# Designing a minibinder against a Butyrivibrio phospholipase C/D domain

The target is a phospholipase C/D domain-containing protein from Butyrivibrio.

Target sequence: MALQMVHMEIAYRLIDKLDITEGKEQFILGSVAPDSVHFRDPYLVEEKIHTHLFEGCGTWSDTDDYDRWKSNIAEFRDKYAIKEPDPVKRAFLLGICVHCWTDYCNDVLVWRALQKKYIPQMTTQEFRENYYPEARLLDQWLHQNSENTKEIMSLLEQSKPVDFEDYLRAEDIEKTKQHLLHVQYDVPKADISGNKFYPKEMMTELIDAVVTDPML

Starting minibinder: MKKYSFEEKVEVVKKYLEENPELKYGYGGLARSPVVAKRLLGLPKDEDPFSFEELRELRRKLF

Structure prediction before any mutation:
């Protein structure tokens, strides 16, 4: 699963390619909205599966059916995003699609690839303990070093949380927005020179891959 | 109405992460921390158990 600055950077780079002329702030918000389920009480993994369009694809973090996941994303796009006449709401829904597609690509290009490389030599838990700190550090580094960070965070600040069907609740998205603006990236300078398991080049390759082929 | 110190709220979150270690490193653990504190300490549903500064300190201590 990609982290939030990676999601927002990808979405930002897609604004022109997807012709997002109205609701750029809602496009950025939609690109982080699926993870807002983490603010729910109780937290239920089934609700995360639903917001990530992952129904029938396996266990979360252990994907069995990539073709199904791709089809679920395309079905959401076709049912909701393409048919939405309000360009601001359409931008929000396209952001959801970009989030889910980014997590699909991250699963293939980063998560599964690194698991195949390292799991024979260590346990799944040992791999997670090495992977996640480096992934978080890269995400923090991206916030500190992207030329786009100032504009991305300005768009996020302008955004307006909304409810959507049975997928998303405005109150959860508001908590996500405030957490990203005020908590997530108030961190010391990220030094990624020690990354062993997840090098910067894999993150930039993920970003480039999704920006080149956003499936939208 | 009982009030809890920041340290008491941190201890509740720490215990939760010990029982759910996969959340320690992902997005979910820090995001879940206010909800866990409210549920386990019986805080009012509309209360924010942590300020933004307290959430940053919680991250430094546990994440």

All structures and binding outcomes here are computed, not measured.

## The binder's central loop and second helix

How would you characterise the impact of the binder swap Arg39Gln on the bound state?

Prediction: The bound state is essentially unaltered. In helix 2, Arg39 has no lasting partner, while glutamine hydrogen-bonds to target Asp41. The new bond brings no evident benefit, so the starting sequence remains the working design.

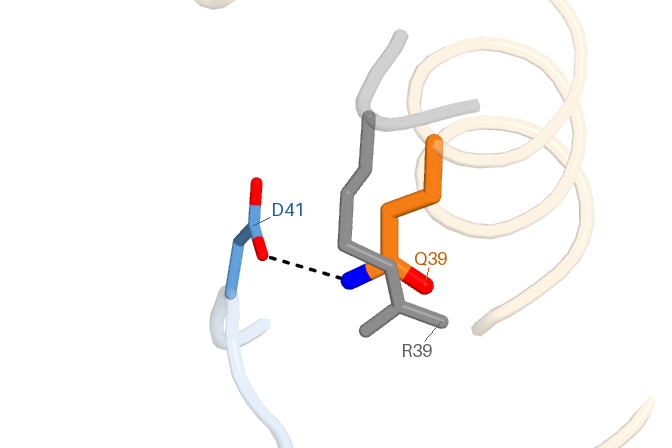
Arg39Gln beside target Asp41, with the old side chain gray, the new one orange and the target's residues blue. Only one of the repeated predictions is pictured each time, with dashes for its possible hydrogen bonds; some don't hold up in repeat predictions, and the text doesn't count them.

After Gly26Ile, Tyr27Phe and Phe52Asp, does the binder bind more or less avidly?

Prediction: Far less avidly, with no reliable bound arrangement. Beforehand, loop residue Gly26 grazes target Tyr132, and Phe52 in helix 3 rests on target Gln178, His182 and Val183. Crowding the loop or replacing that ring with a charge could be responsible, but this step cannot separate them.

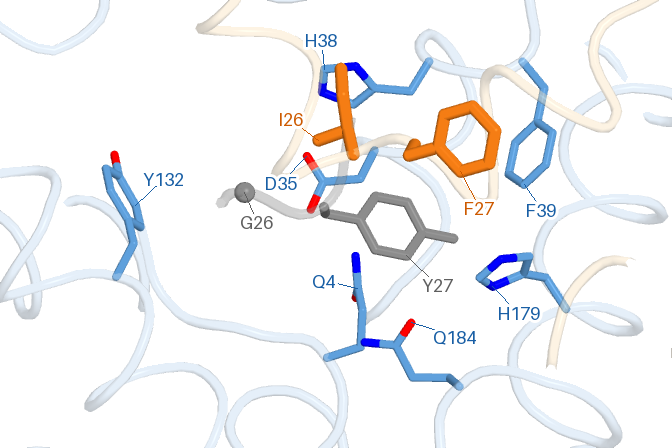
Tyr27Phe and Gly26Ile laid onto the earlier pose, near target His38, Phe39 and Tyr132.

Should Tyr27Phe alone be considered a gain-of-binding variant?

Prediction: Yes, it gains binding and becomes the working design. The ring keeps target Gln4, Asp35, His38 and Phe39 as neighbours and trades Gln184 for His179. This pocket seems to prefer a ring without a hydroxyl, which can be costly to bury. The previous loss therefore probably involves the other swaps.

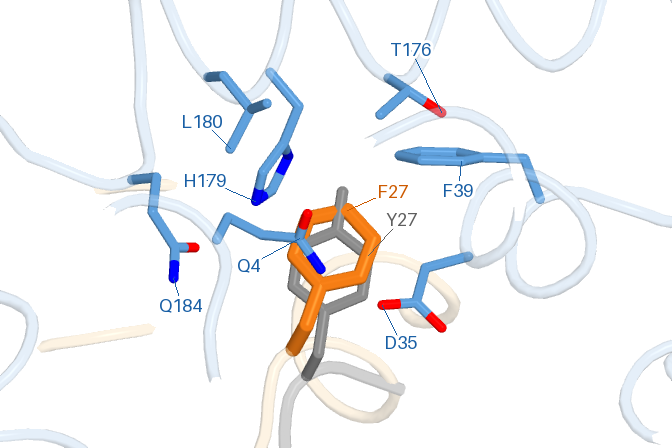
Tyr27Phe among target Gln4, Asp35, Phe39 and His179.

What verdict would you give Tyr25Leu for binding the target?

Prediction: Strongly unfavourable; binding drops and the binder cannot be placed with confidence. The loop's Tyr25 lies against target Tyr132 and Pro133. Leucine offers neither a flat ring nor a polar group, and either absence might matter.

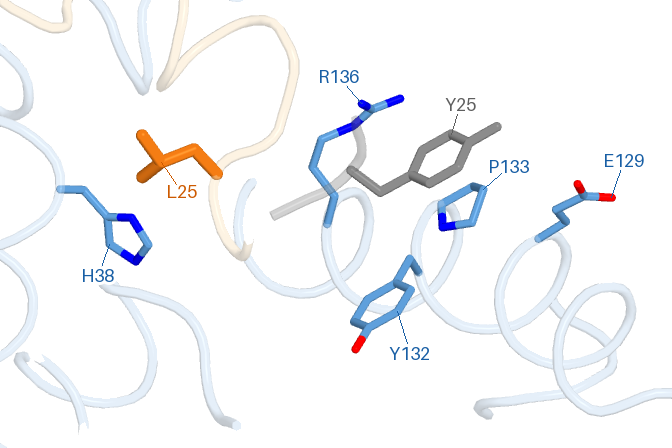
Tyr25Leu laid onto the earlier pose, near target Tyr132 and Pro133.

Is the Ala31Phe variant better or worse at binding than the working design?

Prediction: Worse. Ala31 in helix 2 sits against target Phe39, and phenylalanine also reaches His38 and His179. However, binder Phe27 loses target Phe39 and His179, shifting toward Met1 and Leu3, while binder Tyr25 loses target Tyr132. The added ring appears to displace the loop.

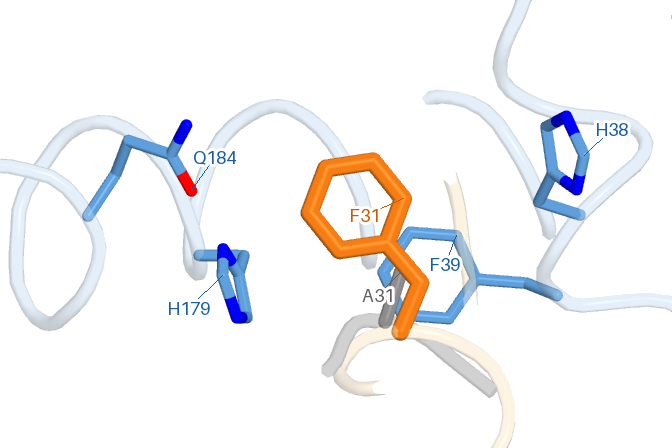
Ala31Phe beside target His38, Phe39 and His179.

## The rim and the pocket

How do Tyr25Asp, Pro34Glu and Arg59Gln together affect the bound state?

Prediction: The bound state is stabilised, and all three swaps join the working design. Asp25 gives up target Pro133, keeps Tyr132 and forms a salt bridge with Arg128. Where Pro34 has no stable contact, Glu34 pairs with target Lys175 and hydrogen-bonds to His179. Gln59, in helix 3, loses arginine's hydrogen bonds to the backbone of target Val183 and Asp186. Matching acids to the target's positive charges plausibly helps, though no swap is isolated here.

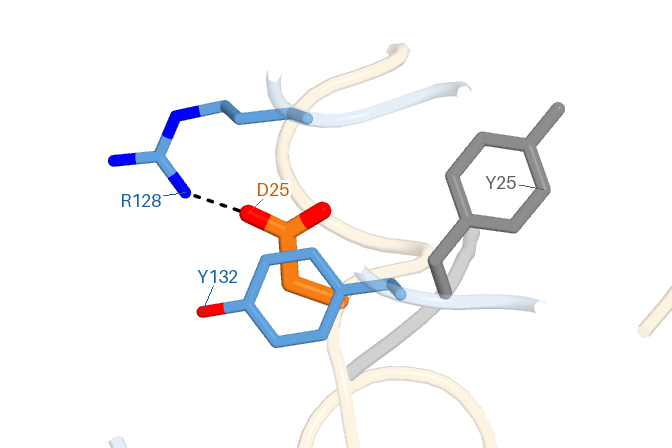
Tyr25Asp near target Arg128 and Tyr132, with the old binder laid onto the new pose.

After Tyr4Phe, does the binder hold the target more or less avidly?

Prediction: Apparently neither; binding looks unchanged. Neither ring engages the target from this loop near the binder's N-terminus, and Tyr4 stays.

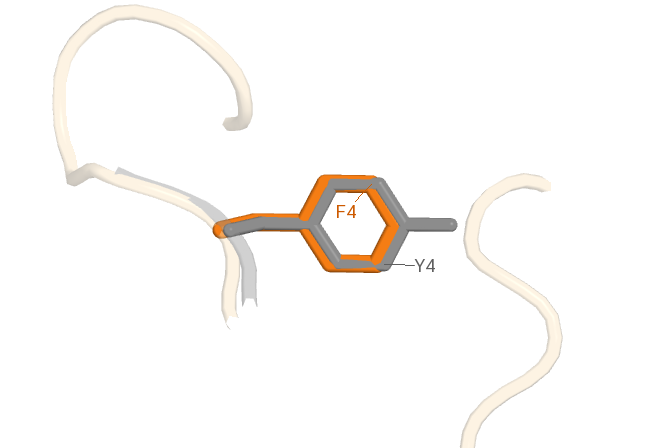
Tyr4Phe, with no target residue near enough to draw.

Does combining Phe27Leu, Gly28Leu and Ala31Leu give a gain-of-binding variant?

Prediction: No, it loses binding heavily, and no dependable pose emerges. In the working design, Phe27 nestles among target Gln4, Asp35, Phe39 and Thr176, while binder Gly28 and Ala31 lie by target His38. Removing the ring while enlarging its small neighbours probably spoils a close fit.

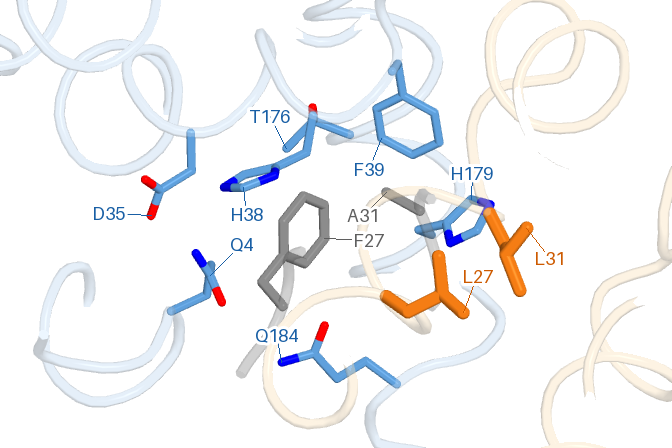
Phe27Leu and Ala31Leu laid onto the earlier pose, near target Gln4, Asp35, His38 and Phe39.

What is your verdict on Lys24Arg?

Prediction: Neutral; binding is flat, so Lys24 stays. Lysine brushes target Arg136, and arginine hydrogen-bonds to it through the binder's backbone. Such a bond needs no particular side chain, which may explain the indifference.

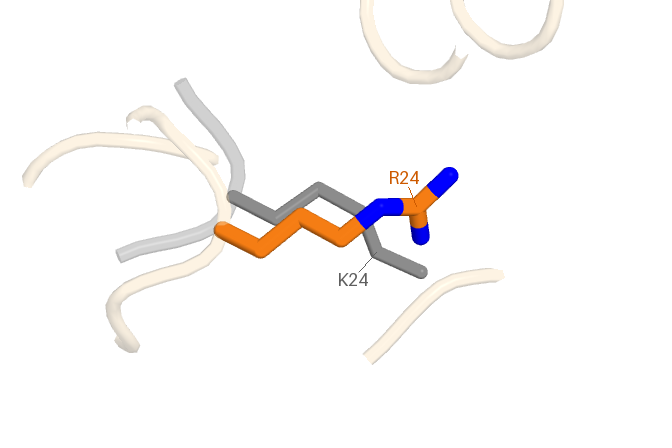
Lys24Arg, shown without target residues.

Does the variant with Phe27Leu, Val35Phe and Phe52Met bind better or worse than the working design?

Prediction: Much worse. Leu27 loses target Asp35 and Thr176, although its backbone bonds to Gln184. Met52 keeps target Val183 but loses Gln178 and His182. Binder Phe35 touches target Phe39 and Asp41, just as valine does. The missing rings at 27 and 52 are thus the likelier causes.

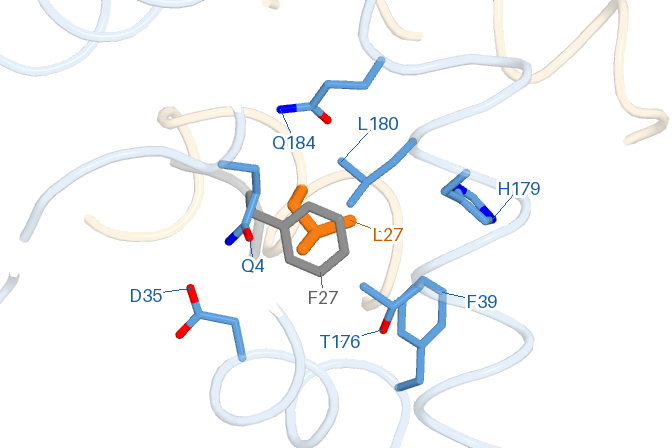
Phe27Leu among target Gln4, Asp35, Phe39 and Gln184.

## The helical face and its flanking loop

What does Glu34Thr do to the bound state?

Prediction: The bound state is destabilised. Short, uncharged threonine only skims target Phe39, giving up the salt bridge to Lys175 and the hydrogen bond to His179. Binder Leu55 also leaves that histidine. This single swap suggests that glutamate's reach and charge matter.

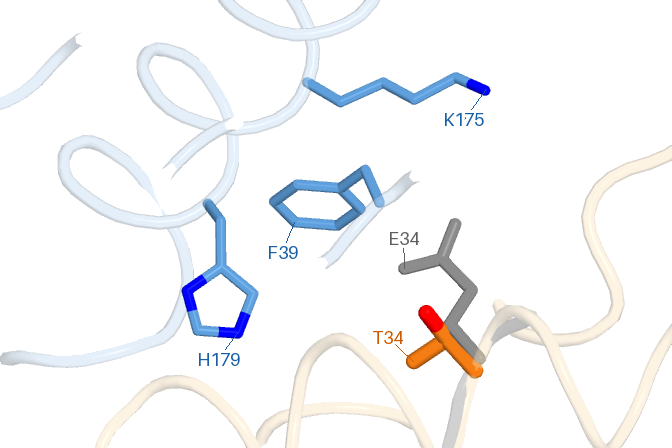
Glu34Thr near target Phe39, Lys175 and His179.

With Glu22Asn, Ala31Leu and Phe52Asn, is binding more or less avid?

Prediction: Far less avid, it seems. Loop position 22 only grazes target Gln125 either way. Leu31 reaches target His179, which binder Glu34 and Leu55 both lose, and Asn52 retains only target Val183. Crowding at 31 and thinner packing at 52 may both contribute.

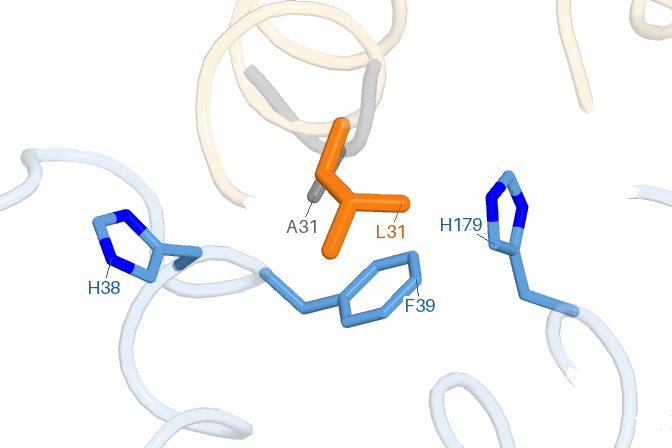
Ala31Leu beside target His38, Phe39 and His179.

Should Arg32Ser with Leu55His count as a gain of binding?

Prediction: No, it is a large loss. Arg32 stretches from helix 2 along target His38 and Tyr43 and bonds to the backbone of Arg40, whereas serine scarcely reaches His38. In helix 3, His55 keeps leucine's contact with target Val183 but loses His179. Nearby, binder Phe52 and Arg56 also shed contacts. Either swap could drive the loss.

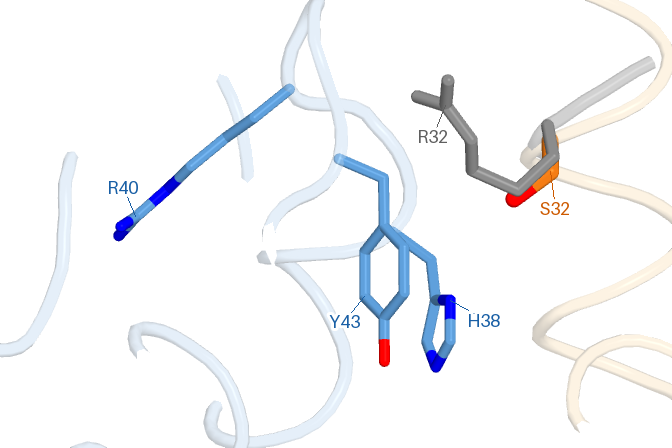
Arg32Ser near target His38, Arg40 and Tyr43.

How would you judge Asp25Gln for binding?

Prediction: Neutral; binding holds level, and Asp25 stays. Glutamine still lies against target Tyr132 but lacks the salt bridge to Arg128, so that bridge appears dispensable. With tyrosine, aspartate and glutamine tolerated and leucine not, polarity may matter more than charge here.

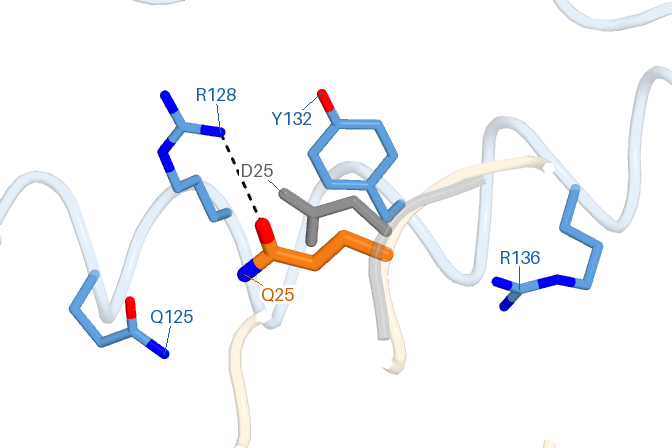
Asp25Gln near target Arg128 and Tyr132.

Is Phe52Trp with Gln59Ser better or worse at binding than the working design?

Prediction: Worse. Tryptophan keeps target His182 and Val183 but misses Gln178, and Ser59 loses glutamine's light touch on target Val183, Gln184 and Val187. The larger ring may fit less well, though the serine could share the blame.

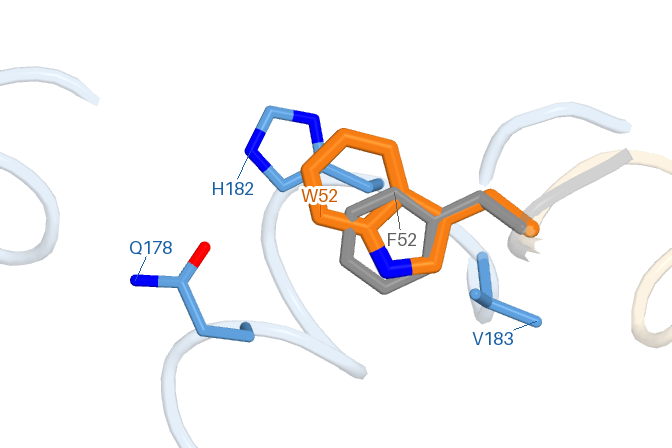
Phe52Trp against target Gln178, His182 and Val183.

## Positions in and around the binding face

What impact do Leu23Asp and Glu57Lys have on the bound state?

Prediction: The bound state is stabilised, and both swaps enter the working design. Neither loop position 23 nor helix 3 position 57 holds a lasting target contact before or after, so the contacts do not explain the gain.

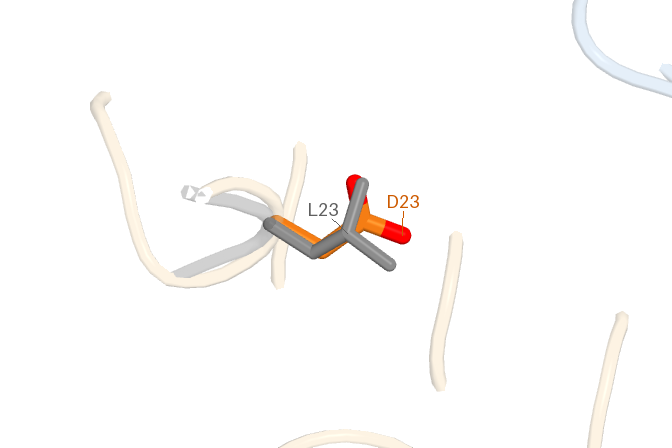
Leu23Asp, with no target residue close enough to show.

After Phe27Met, Phe52Thr and Arg56His, does the binder bind more or less avidly?

Prediction: Much less avidly. Phe27 now lies against target Leu3, Gln4 and Gln184; methionine leaves Gln184 for Met1 and Ala2. Thr52 only brushes target His182 and Val183. His56 replaces arginine's salt bridge to target Asp186 with a hydrogen bond, and binder Glu34 and Asp48 lose their bridges to target Lys175. Poorer packing and lost charge pairing probably add up.

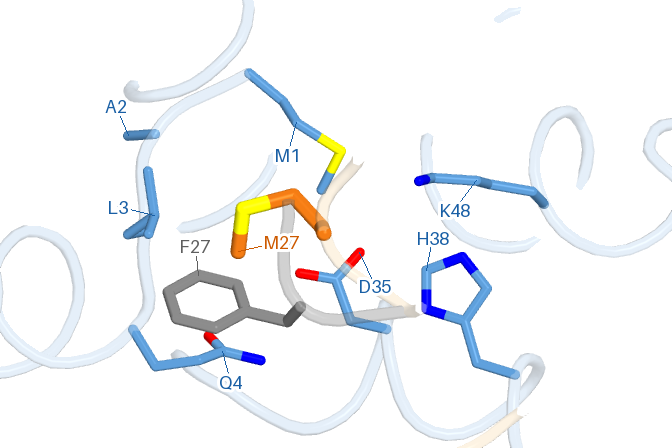
Phe27Met near target Met1, Ala2, Leu3 and Gln4.

Do Phe27Tyr, Ala31Gly and Gln59Thr make a gain-of-binding variant?

Prediction: No, binding falls sharply, leaving no trustworthy pose. The swaps restore the less favoured hydroxyl at 27, remove the methyl that meets target His38 and Phe39, and shorten a residue now bonded to the backbone of target Gln184. Glycine may also loosen helix 2, but the individual shares are unknown.

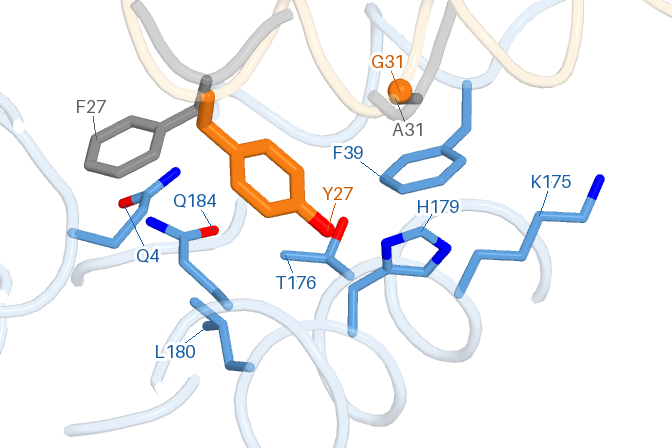
Phe27Tyr and Ala31Gly near target Gln4, Phe39, His179 and Gln184.

## The whole interface

The best design carries Leu23Asp, Tyr25Asp, Tyr27Phe, Pro34Glu, Glu57Lys and Arg59Gln, and is predicted to bind far better than the start.

Final sequence: MKKYSFEEKVEVVKKYLEENPEDKDGFGGLARSEVVAKRLLGLPKDEDPFSFEELRKLQRKLF

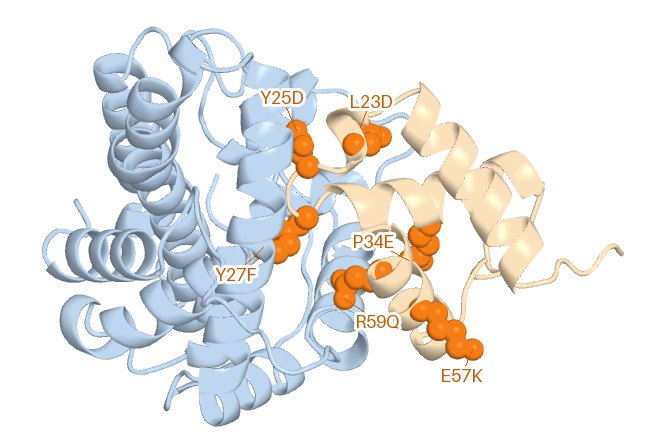
The final complex, with the target pale blue, the binder pale orange and side chains that differ from the start as orange spheres.

The predictions favour phenylalanine at binder position 27, in the pocket by target Gln4, alanine at 31 against target His38 and Phe39, and glutamate at 34 reaching target Lys175 and His179. Single swaps support each choice, and suggest a side chain with a polar group at 25.

Combined swaps point, less directly, to keeping Phe52 and Leu55 as nonpolar packing around target Val183, Arg32 along target His38 and Tyr43, and Arg56 opposite target Asp186. Binder Asp23 and Lys57 are favoured as a pair, for reasons unknown.

The predictions argue against bulk at 31, leucine at 25, a hydroxyl on the ring at 27 and a short neutral residue at 34. Every variant that removes the ring at 27 or replaces Phe52 is also predicted to lose binding, although always alongside other swaps.